# Mutating an antibody Fv against a HigB family toxin

The target is a HigB family toxin of a type II toxin-antitoxin system from Verrucomicrobiota.

Target sequence: MRIITRKFLEAAKRTHAKARAPLDHWFRITRAAQWRDFNQTRKTFAHADQVTAKSGRIVTVFNITNDFRLITAIHYNRQEVFTMRFLTHAEYSKNTWIASL

Starting Fv, numbered sequentially along each chain: VH: QVQLVQSGAEVKKPGASVKVSCKASGYTSDDYELSWVRQAPGQGIEWMGWIDVGDDQTNYAQKVQGRVTMTTDRSTSTAYMDLRSLRSDDTAVYYCARSAETEDEFGYFYEPLAVWGQGTTVTVSS VL: DVVMTQSPLSLPVTLGQPASISCRSSQSLVGYDGNDYLNWFQQRPGQSPRRLIYKASTRDSGVPDRFSGSGSGTDFTLKISRVEAEDVGFYYCMQDNFPSYTFGGGTKVEIK

Predicted starting complex, target first:
Amino acid sequence: MRIITRKFLEAAKRTHAKARAPLDHWFRITRAAQWRDFNQTRKTFAHADQVTAKSGRIVTVFNITNDFRLITAIHYNRQEVFTMRFLTHAEYSKNTWIASL
Amino acid sequence: QVQLVQSGAEVKKPGASVKVSCKASGYTSDDYELSWVRQAPGQGIEWMGWIDVGDDQTNYAQKVQGRVTMTTDRSTSTAYMDLRSLRSDDTAVYYCARSAETEDEFGYFYEPLAVWGQGTTVTVSS
Amino acid sequence: DVVMTQSPLSLPVTLGQPASISCRSSQSLVGYDGNDYLNWFQQRPGQSPRRLIYKASTRDSGVPDRFSGSGSGTDFTLKISRVEAEDVGFYYCMQDNFPSYTFGGGTKVEIK
């Protein structure tokens, strides 16, 4: 998958030092992956989840340890993953991010 | 404004290789998509592939897969397209073309082929 | 690869009159976000191509509003409301909904 963008991930790693190694792992695995649908995404990351945002847009949420959530959109036809939000578990659990998407 | 300046015209024999350069100048982001396309004389436009300048990932068109290599040199803001095992039907004008980048509430996006170089004529003849 | 079919191949027009160019794709260009991943390019004689329209209907910066894009799914149209002398050249559609970008065969616009 093509990840758009690394700049977003670098900013997340600067803000959350504990997420650095887990985000590098997620990036390496995802960059090498060729997911055609969510079933294949979940075979790679068993805890990945699909959520419908307020806009009707479908996002894919990845666990980055128990402490963090990476919110993405996936364009399977183009083999692209868009990084949209990086949240602590506390921020994610408030569900305020759903309204902004 | 971003400008793309390409290397000069090339004349090659069948079986040789050609390496075309594309130098970016002006304001440019660190992360963008750069495509290479070609246009044979009197013909339409054919996409050859892109390189993601942010992470050096490439995607090549099937027609040139195995014969093309796209690279970047970030220290000089220059991209390269190397086409090997040249044939007479590789005679074309070669263009580099980069994305426009947008950022909104949904993230960061590339809109492809927004800014074009001036073109490089490559002639392959015996 | 997605096949892009343009019509007409040649379009002679009178100055000040409208022009319309059709583009059809072999597969739907509706992306994950509901947008149509279809672009229009202009190539004036002796020049590099220039993007006019992206996402089917969004004009690029500096493109005159006499250019408009419409359509969805597999059928798309570029319109020039009033053709000017500077509009002479070739026009290409291109899809970017799939990994390999593909162009239409082109349409030559010329003044009759």

All structures and binding effects here were computed rather than measured, and may be mistaken.

## Round 1: VL Y37I

VL Y37 rested against target H75. Replacing it with isoleucine was predicted to weaken binding greatly, so the starting design was kept. The mutant could not be placed reliably on the target, leaving no contacts to interpret. A short, branched side chain may be unable to supply the reach and flat face of tyrosine.

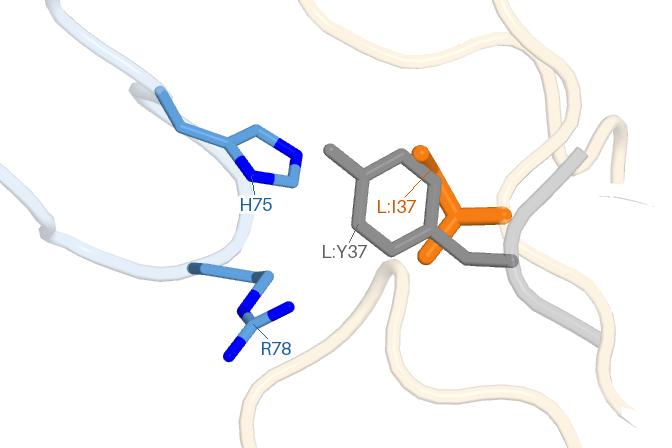
VL Y37I near target H75 and R78, with the old side chain in gray, the new one in orange and target residues in blue. Each close-up shows one of several predicted models, with close polar atoms joined by dashes; a bond that most other predictions lack is treated as absent in the text.

## Round 2: VH D52W / VL F98Y

VH D52 formed a salt bridge with target R2, and VL F98 lay against target N77. The pair brought a predicted gain and became the best design so far.

VH W52 contacted both R2 and I4 of the target, while VL Y98 stayed on N77. VH Y110 gained hydrogen bonds to target R2 and R78, and VH D31 met target T5. An indole can cover arginine and a hydrophobic neighbor together, which may have repaid the lost salt bridge, although neither mutation was tested alone.

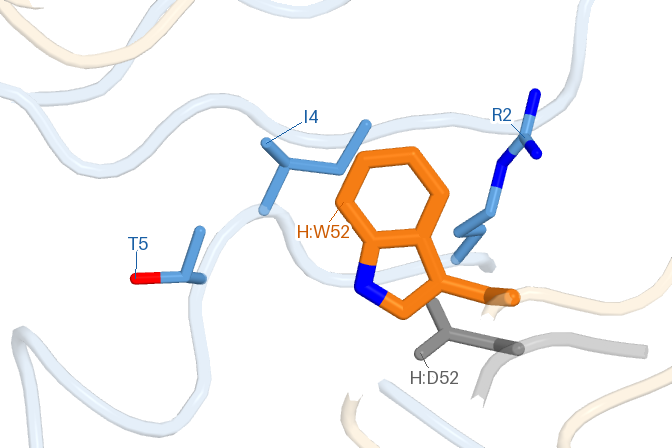
VH D52W with target R2, I4 and T5.

## Round 3: VH F106W/F109V

In CDR-H3, VH F106 touched target R57 and L101, and VH F109 touched target F82. The double mutant was expected to be a weaker binder and was dropped.

VH W106 shifted to target S100 and L101, and VH V109 found no lasting partner. VH Y110 also lost packing against target R78 and E80. Valine was probably too short to reach F82, though the bulkier tryptophan may have contributed.

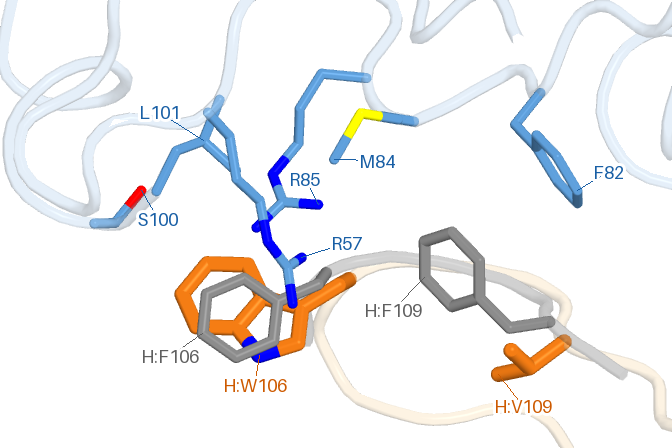
VH F106W/F109V with target R57, F82, M84, R85, S100 and L101.

## Round 4: VH Y108D / VL N97Y

VH Y108 sat against target T5, while VL N97 hydrogen-bonded to target H75. A large predicted loss followed, and neither mutation was kept.

No dependable binding arrangement emerged. Exchanging a packing ring for a charge could have been costly, as could replacing a compact hydrogen-bonding amide with a ring.

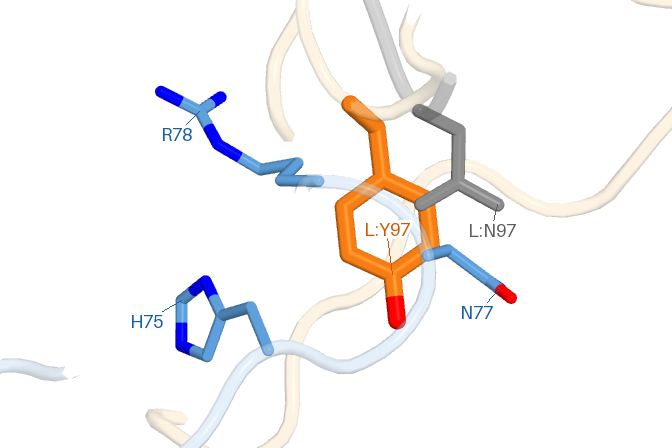
VL N97Y with target H75, N77 and R78.

## Round 5: VH F106L / VL Y98F

VH F106 contacted target R57 and L101, and VL Y98 contacted target N77. Predicted binding was essentially unchanged, so the best design so far stood.

VH L106 held on to L101 alone, and VL F98 still met N77. Unless opposing effects cancelled, neither the R57 contact nor the VL Y98 hydroxyl mattered much. That points indirectly to VH W52 as the more useful change in round 2.

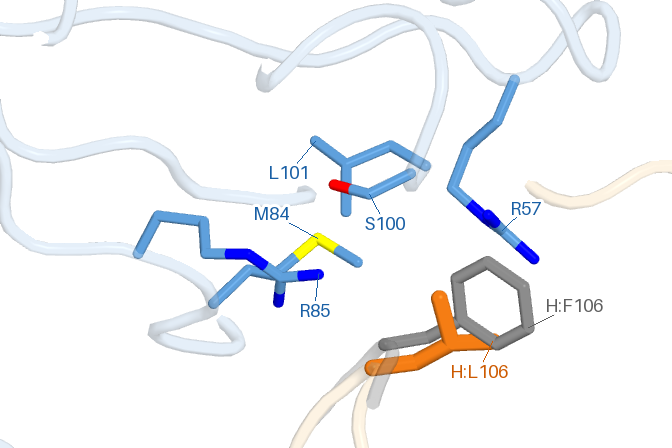
VH F106L with target R57, M84, R85, S100 and L101.

## Round 6: VL D96Y

VL D96 held target R78 through a salt bridge and a backbone hydrogen bond. Tyrosine here was predicted to strengthen binding, and it was carried forward.

The backbone bond survived without the salt bridge. VL Y37 now leaned on R78, while VH Y110 stopped packing against it. The ring may have helped arrange a better fit around the arginine. A salt bridge can be worth less than it appears, because both charges must shed water to form it.

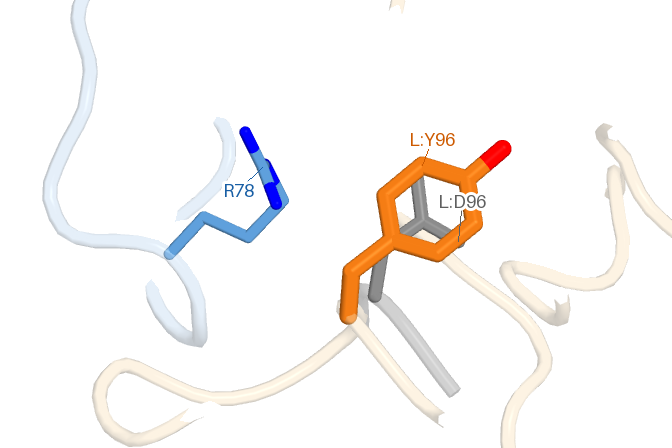
VL D96Y with target R78.

## Round 7: VH D31E / VL Y37R

VH D31 touched target T5, and VL Y37 lay against target H75 and R78. Together the mutations were predicted to weaken binding and were set aside.

VH E31 added contact with target R6 and hydrogen bonds to the backbone of R6 and K7. However, VL R37 only grazed H75, and VL Y32 left target A73, I74 and F82 for Y76. Losing the ring and placing a positive charge near R78 probably outweighed the new bonds.

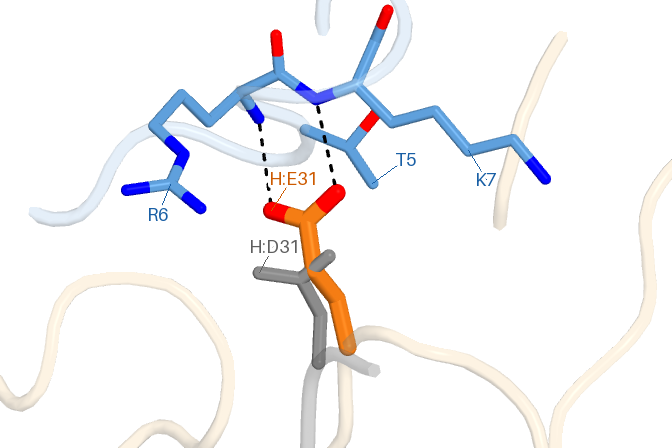
VH D31E with target T5, R6 and K7.

## Round 8: VH D31S / VL Y101A

VH D31 rested on target T5, and VL Y101 hydrogen-bonded to target R78. The result was a predicted loss, leaving the best design so far in place.

VH S31 hardly reached T5, and VL A101 had no persistent target contact. Both smaller residues gave up interactions without adding any, so either could have been responsible.

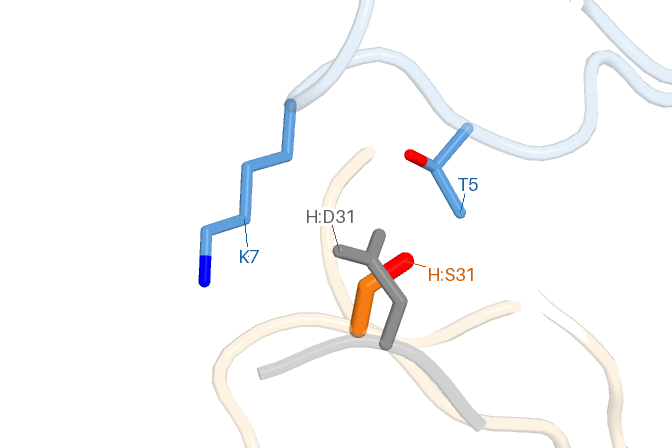
VH D31S with target T5 and K7.

## Round 9: VH W52Y / VL Y37A

VH W52 covered target R2 and I4, while VL Y37 bordered target H75 and R78. This variant was expected to be a much weaker binder and was discarded.

Its position on the target was too uncertain to assign contacts. The resemblance to round 1 suggests that removing VL Y37 was the main problem, but a cost from the smaller ring at VH 52 could not be excluded.

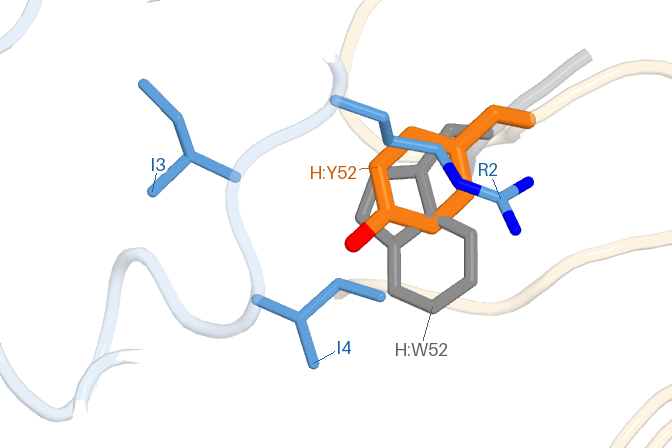
VH W52Y with target R2, I3 and I4.

## Round 10: VH Q57Y/E105P

VH Q57 only brushed target M1, R2 and R31, and the backbone of VH E105 hydrogen-bonded to target R85. The combination was predicted to strengthen binding and became the best design so far.

VH Y57 settled against M1, R2 and R31 and hydrogen-bonded to the backbone of M1 and R31. VH P105 lost the R85 bond, but neighboring VH F106 gained contact with target M84. Tyrosine plausibly filled an underused patch, and proline may have stiffened CDR-H3. Their contributions were not separated.

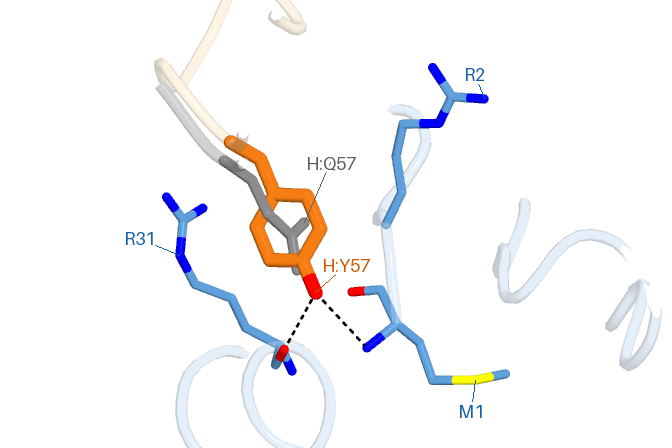
VH Q57Y with target M1, R2 and R31.

## Round 11: VL Y37A/Y96S

VL Y37 contacted target H75 and R78, and VL Y96 bonded to R78 through its backbone. Shrinking both produced a large predicted loss, so the tyrosines stayed.

VL S96 preserved the backbone bond, whereas VL A37 lost H75 and scarcely met R78. This again implicated VL Y37, although the ring at VL 96 may also have supported the site.

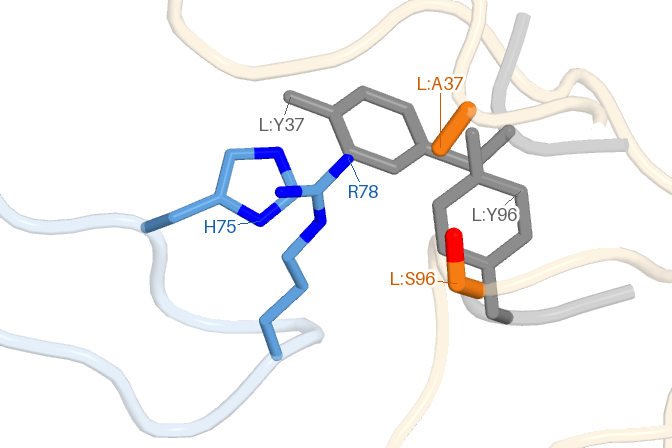
VL Y37A/Y96S with target H75 and R78.

## Round 12: VH Y57F / VL Y98N

VH Y57 lay across target M1, R2 and R31, bonding to the target backbone, and VL Y98 touched target N77. The mutant was expected to bind about equally well and was not adopted.

VH F57 retained the packing without the hydrogen bonds, suggesting that the ring mattered more than its hydroxyl. VL N98 only skimmed target N77 and R78. Target H75 lost its contacts with VL Y37 and N97 but met VL D33, which may have partly compensated.

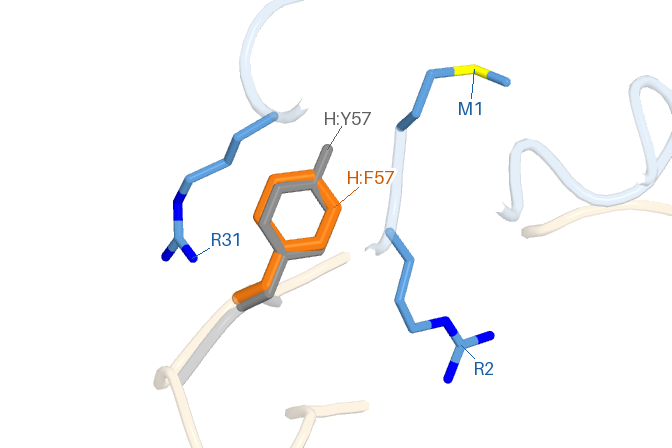
VH Y57F with target M1, R2 and R31.

## Round 13: VL N97Y/Y101Q

VL N97 hydrogen-bonded to target H75, while VL Y101 by now made only glancing contact with target R2 and R78. These mutations were predicted to weaken binding sharply and were rejected.

VL Y97 traded the H75 bond for packing and a backbone hydrogen bond with target N77, and VL Q101 had no stable partner. Contacts shifted in VH too. As in round 4, tyrosine may have been too bulky at VL 97, but both variants carried another mutation.

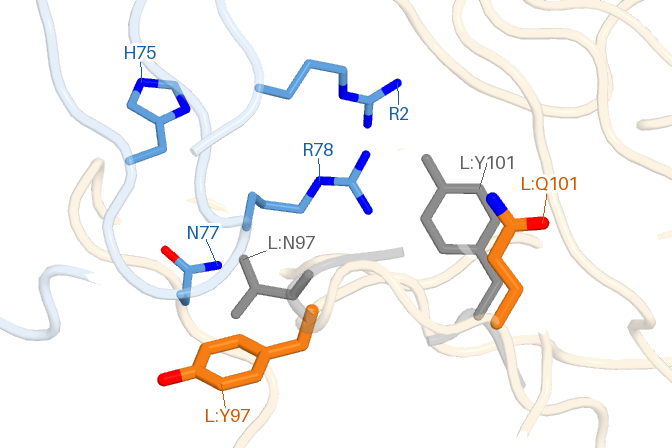
VL N97Y/Y101Q with target R2, H75, N77 and R78.

## Round 14: VL Y101E

VL Y101, at the fringe of target R2 and R78, was changed alone to glutamate. A weaker binder was expected, and tyrosine was retained.

Despite the nearby arginines, VL E101 formed no lasting target contact, and VL Y37 and N97 both lost hold of target H75. The tyrosine therefore seemed to help by positioning its neighbors.

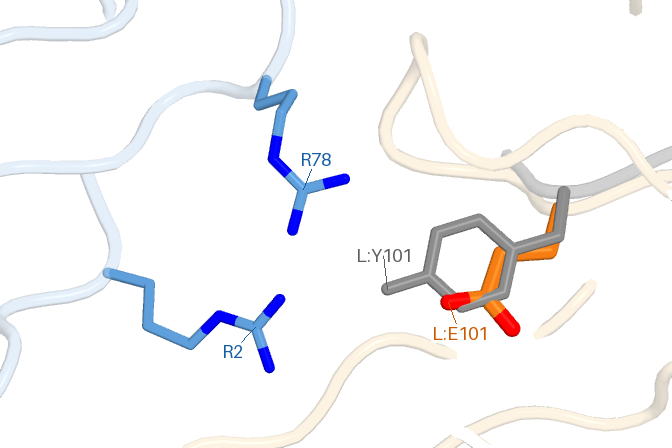
VL Y101E with target R2 and R78.

## Round 15: VH Y110E

VH Y110 hydrogen-bonded to target R2, R78 and E80 and nestled against target I4 and F82. The predicted loss with glutamate was large, and the mutation was dropped.

VH E110 kept only a faint contact with F82. In addition, VH F106 lost target L101 and VL N97 lost its bond to target H75. Glutamate probably suited the hydrophobic surface poorly and may have been repelled by E80.

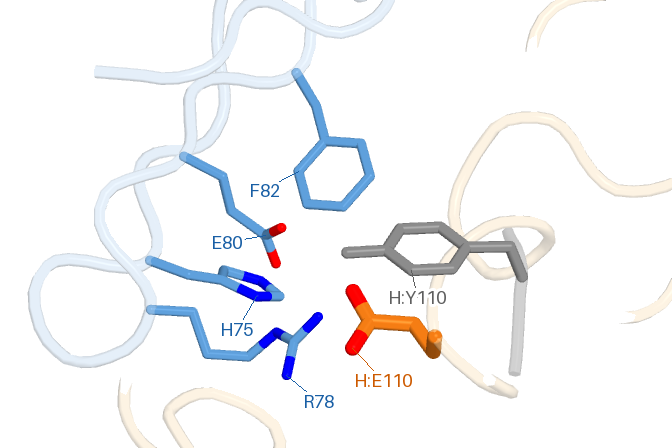
VH Y110E with target H75, R78, E80 and F82, the old binder overlaid on the new pose.

## Round 16: VH W52I/Y110W

VH W52 lay on target R2 and I4, and VH Y110 combined bonds to target R2, R78 and E80 with packing against I4 and F82. Changing both was predicted to weaken binding, so neither change was kept.

VH I52 contacted only R2. VH W110 met target I4 and T5 but made none of the former hydrogen bonds. An aromatic ring alone was apparently insufficient at VH 110, though the smaller residue at VH 52 may have shared the cost.

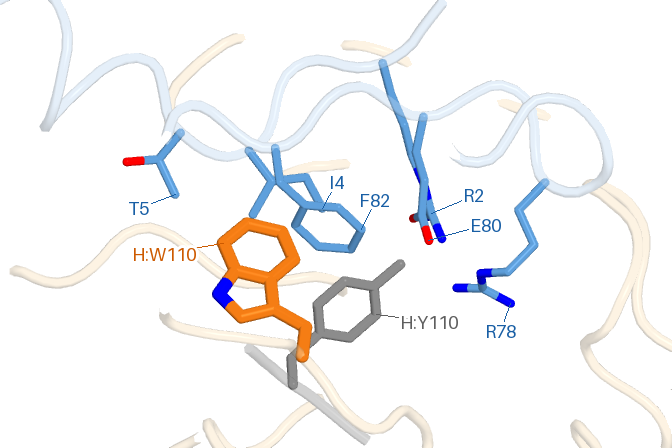
VH Y110W with target R2, I4, T5, R78, E80 and F82.

## The best design overall

The design from round 10 finished best, carrying VH D52W/Q57Y/E105P and VL D96Y/F98Y. It was expected to be a much stronger binder than the starting Fv, and its interface was modelled with confidence.

Final sequence: VH: QVQLVQSGAEVKKPGASVKVSCKASGYTSDDYELSWVRQAPGQGIEWMGWIWVGDDYTNYAQKVQGRVTMTTDRSTSTAYMDLRSLRSDDTAVYYCARSAETEDPFGYFYEPLAVWGQGTTVTVSS VL: DVVMTQSPLSLPVTLGQPASISCRSSQSLVGYDGNDYLNWFQQRPGQSPRRLIYKASTRDSGVPDRFSGSGSGTDFTLKISRVEAEDVGFYYCMQYNYPSYTFGGGTKVEIK

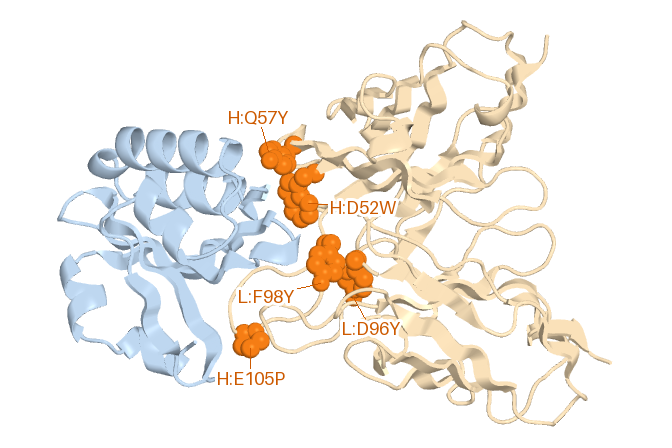
The whole final complex, with the target in pale blue, the binder in pale orange and side chains that differ from the start as orange spheres.

## What this target wants from a binder

The predictions favor aromatic side chains around the target's arginines. In VH, that means tryptophan at 52 against target R2 and I4, and tyrosine or phenylalanine at 57 against target M1, R2 and R31. Tyrosine is preferred at VH 110, where it joins hydrogen bonds to target R2, R78 and E80 with hydrophobic contact at I4 and F82.

Around target H75 and R78, they favor tyrosines at VL 37, 96 and 101, and probably a compact hydrogen-bonding asparagine at VL 97. Rings at VH 108 and 109 look worth keeping, on the evidence of paired mutations. VL 98 appears tolerant, and VH 106 accepted either phenylalanine or leucine against target L101.

The predictions argue against shrinking VL Y37, enlarging VL N97 or exchanging interface tyrosines for charged residues. Salt bridges from VH D30, E33 and D55 to target K7, R2 and R31, respectively, were present in the final model, but a nearby target arginine was not reason enough to replace a ring with an acid.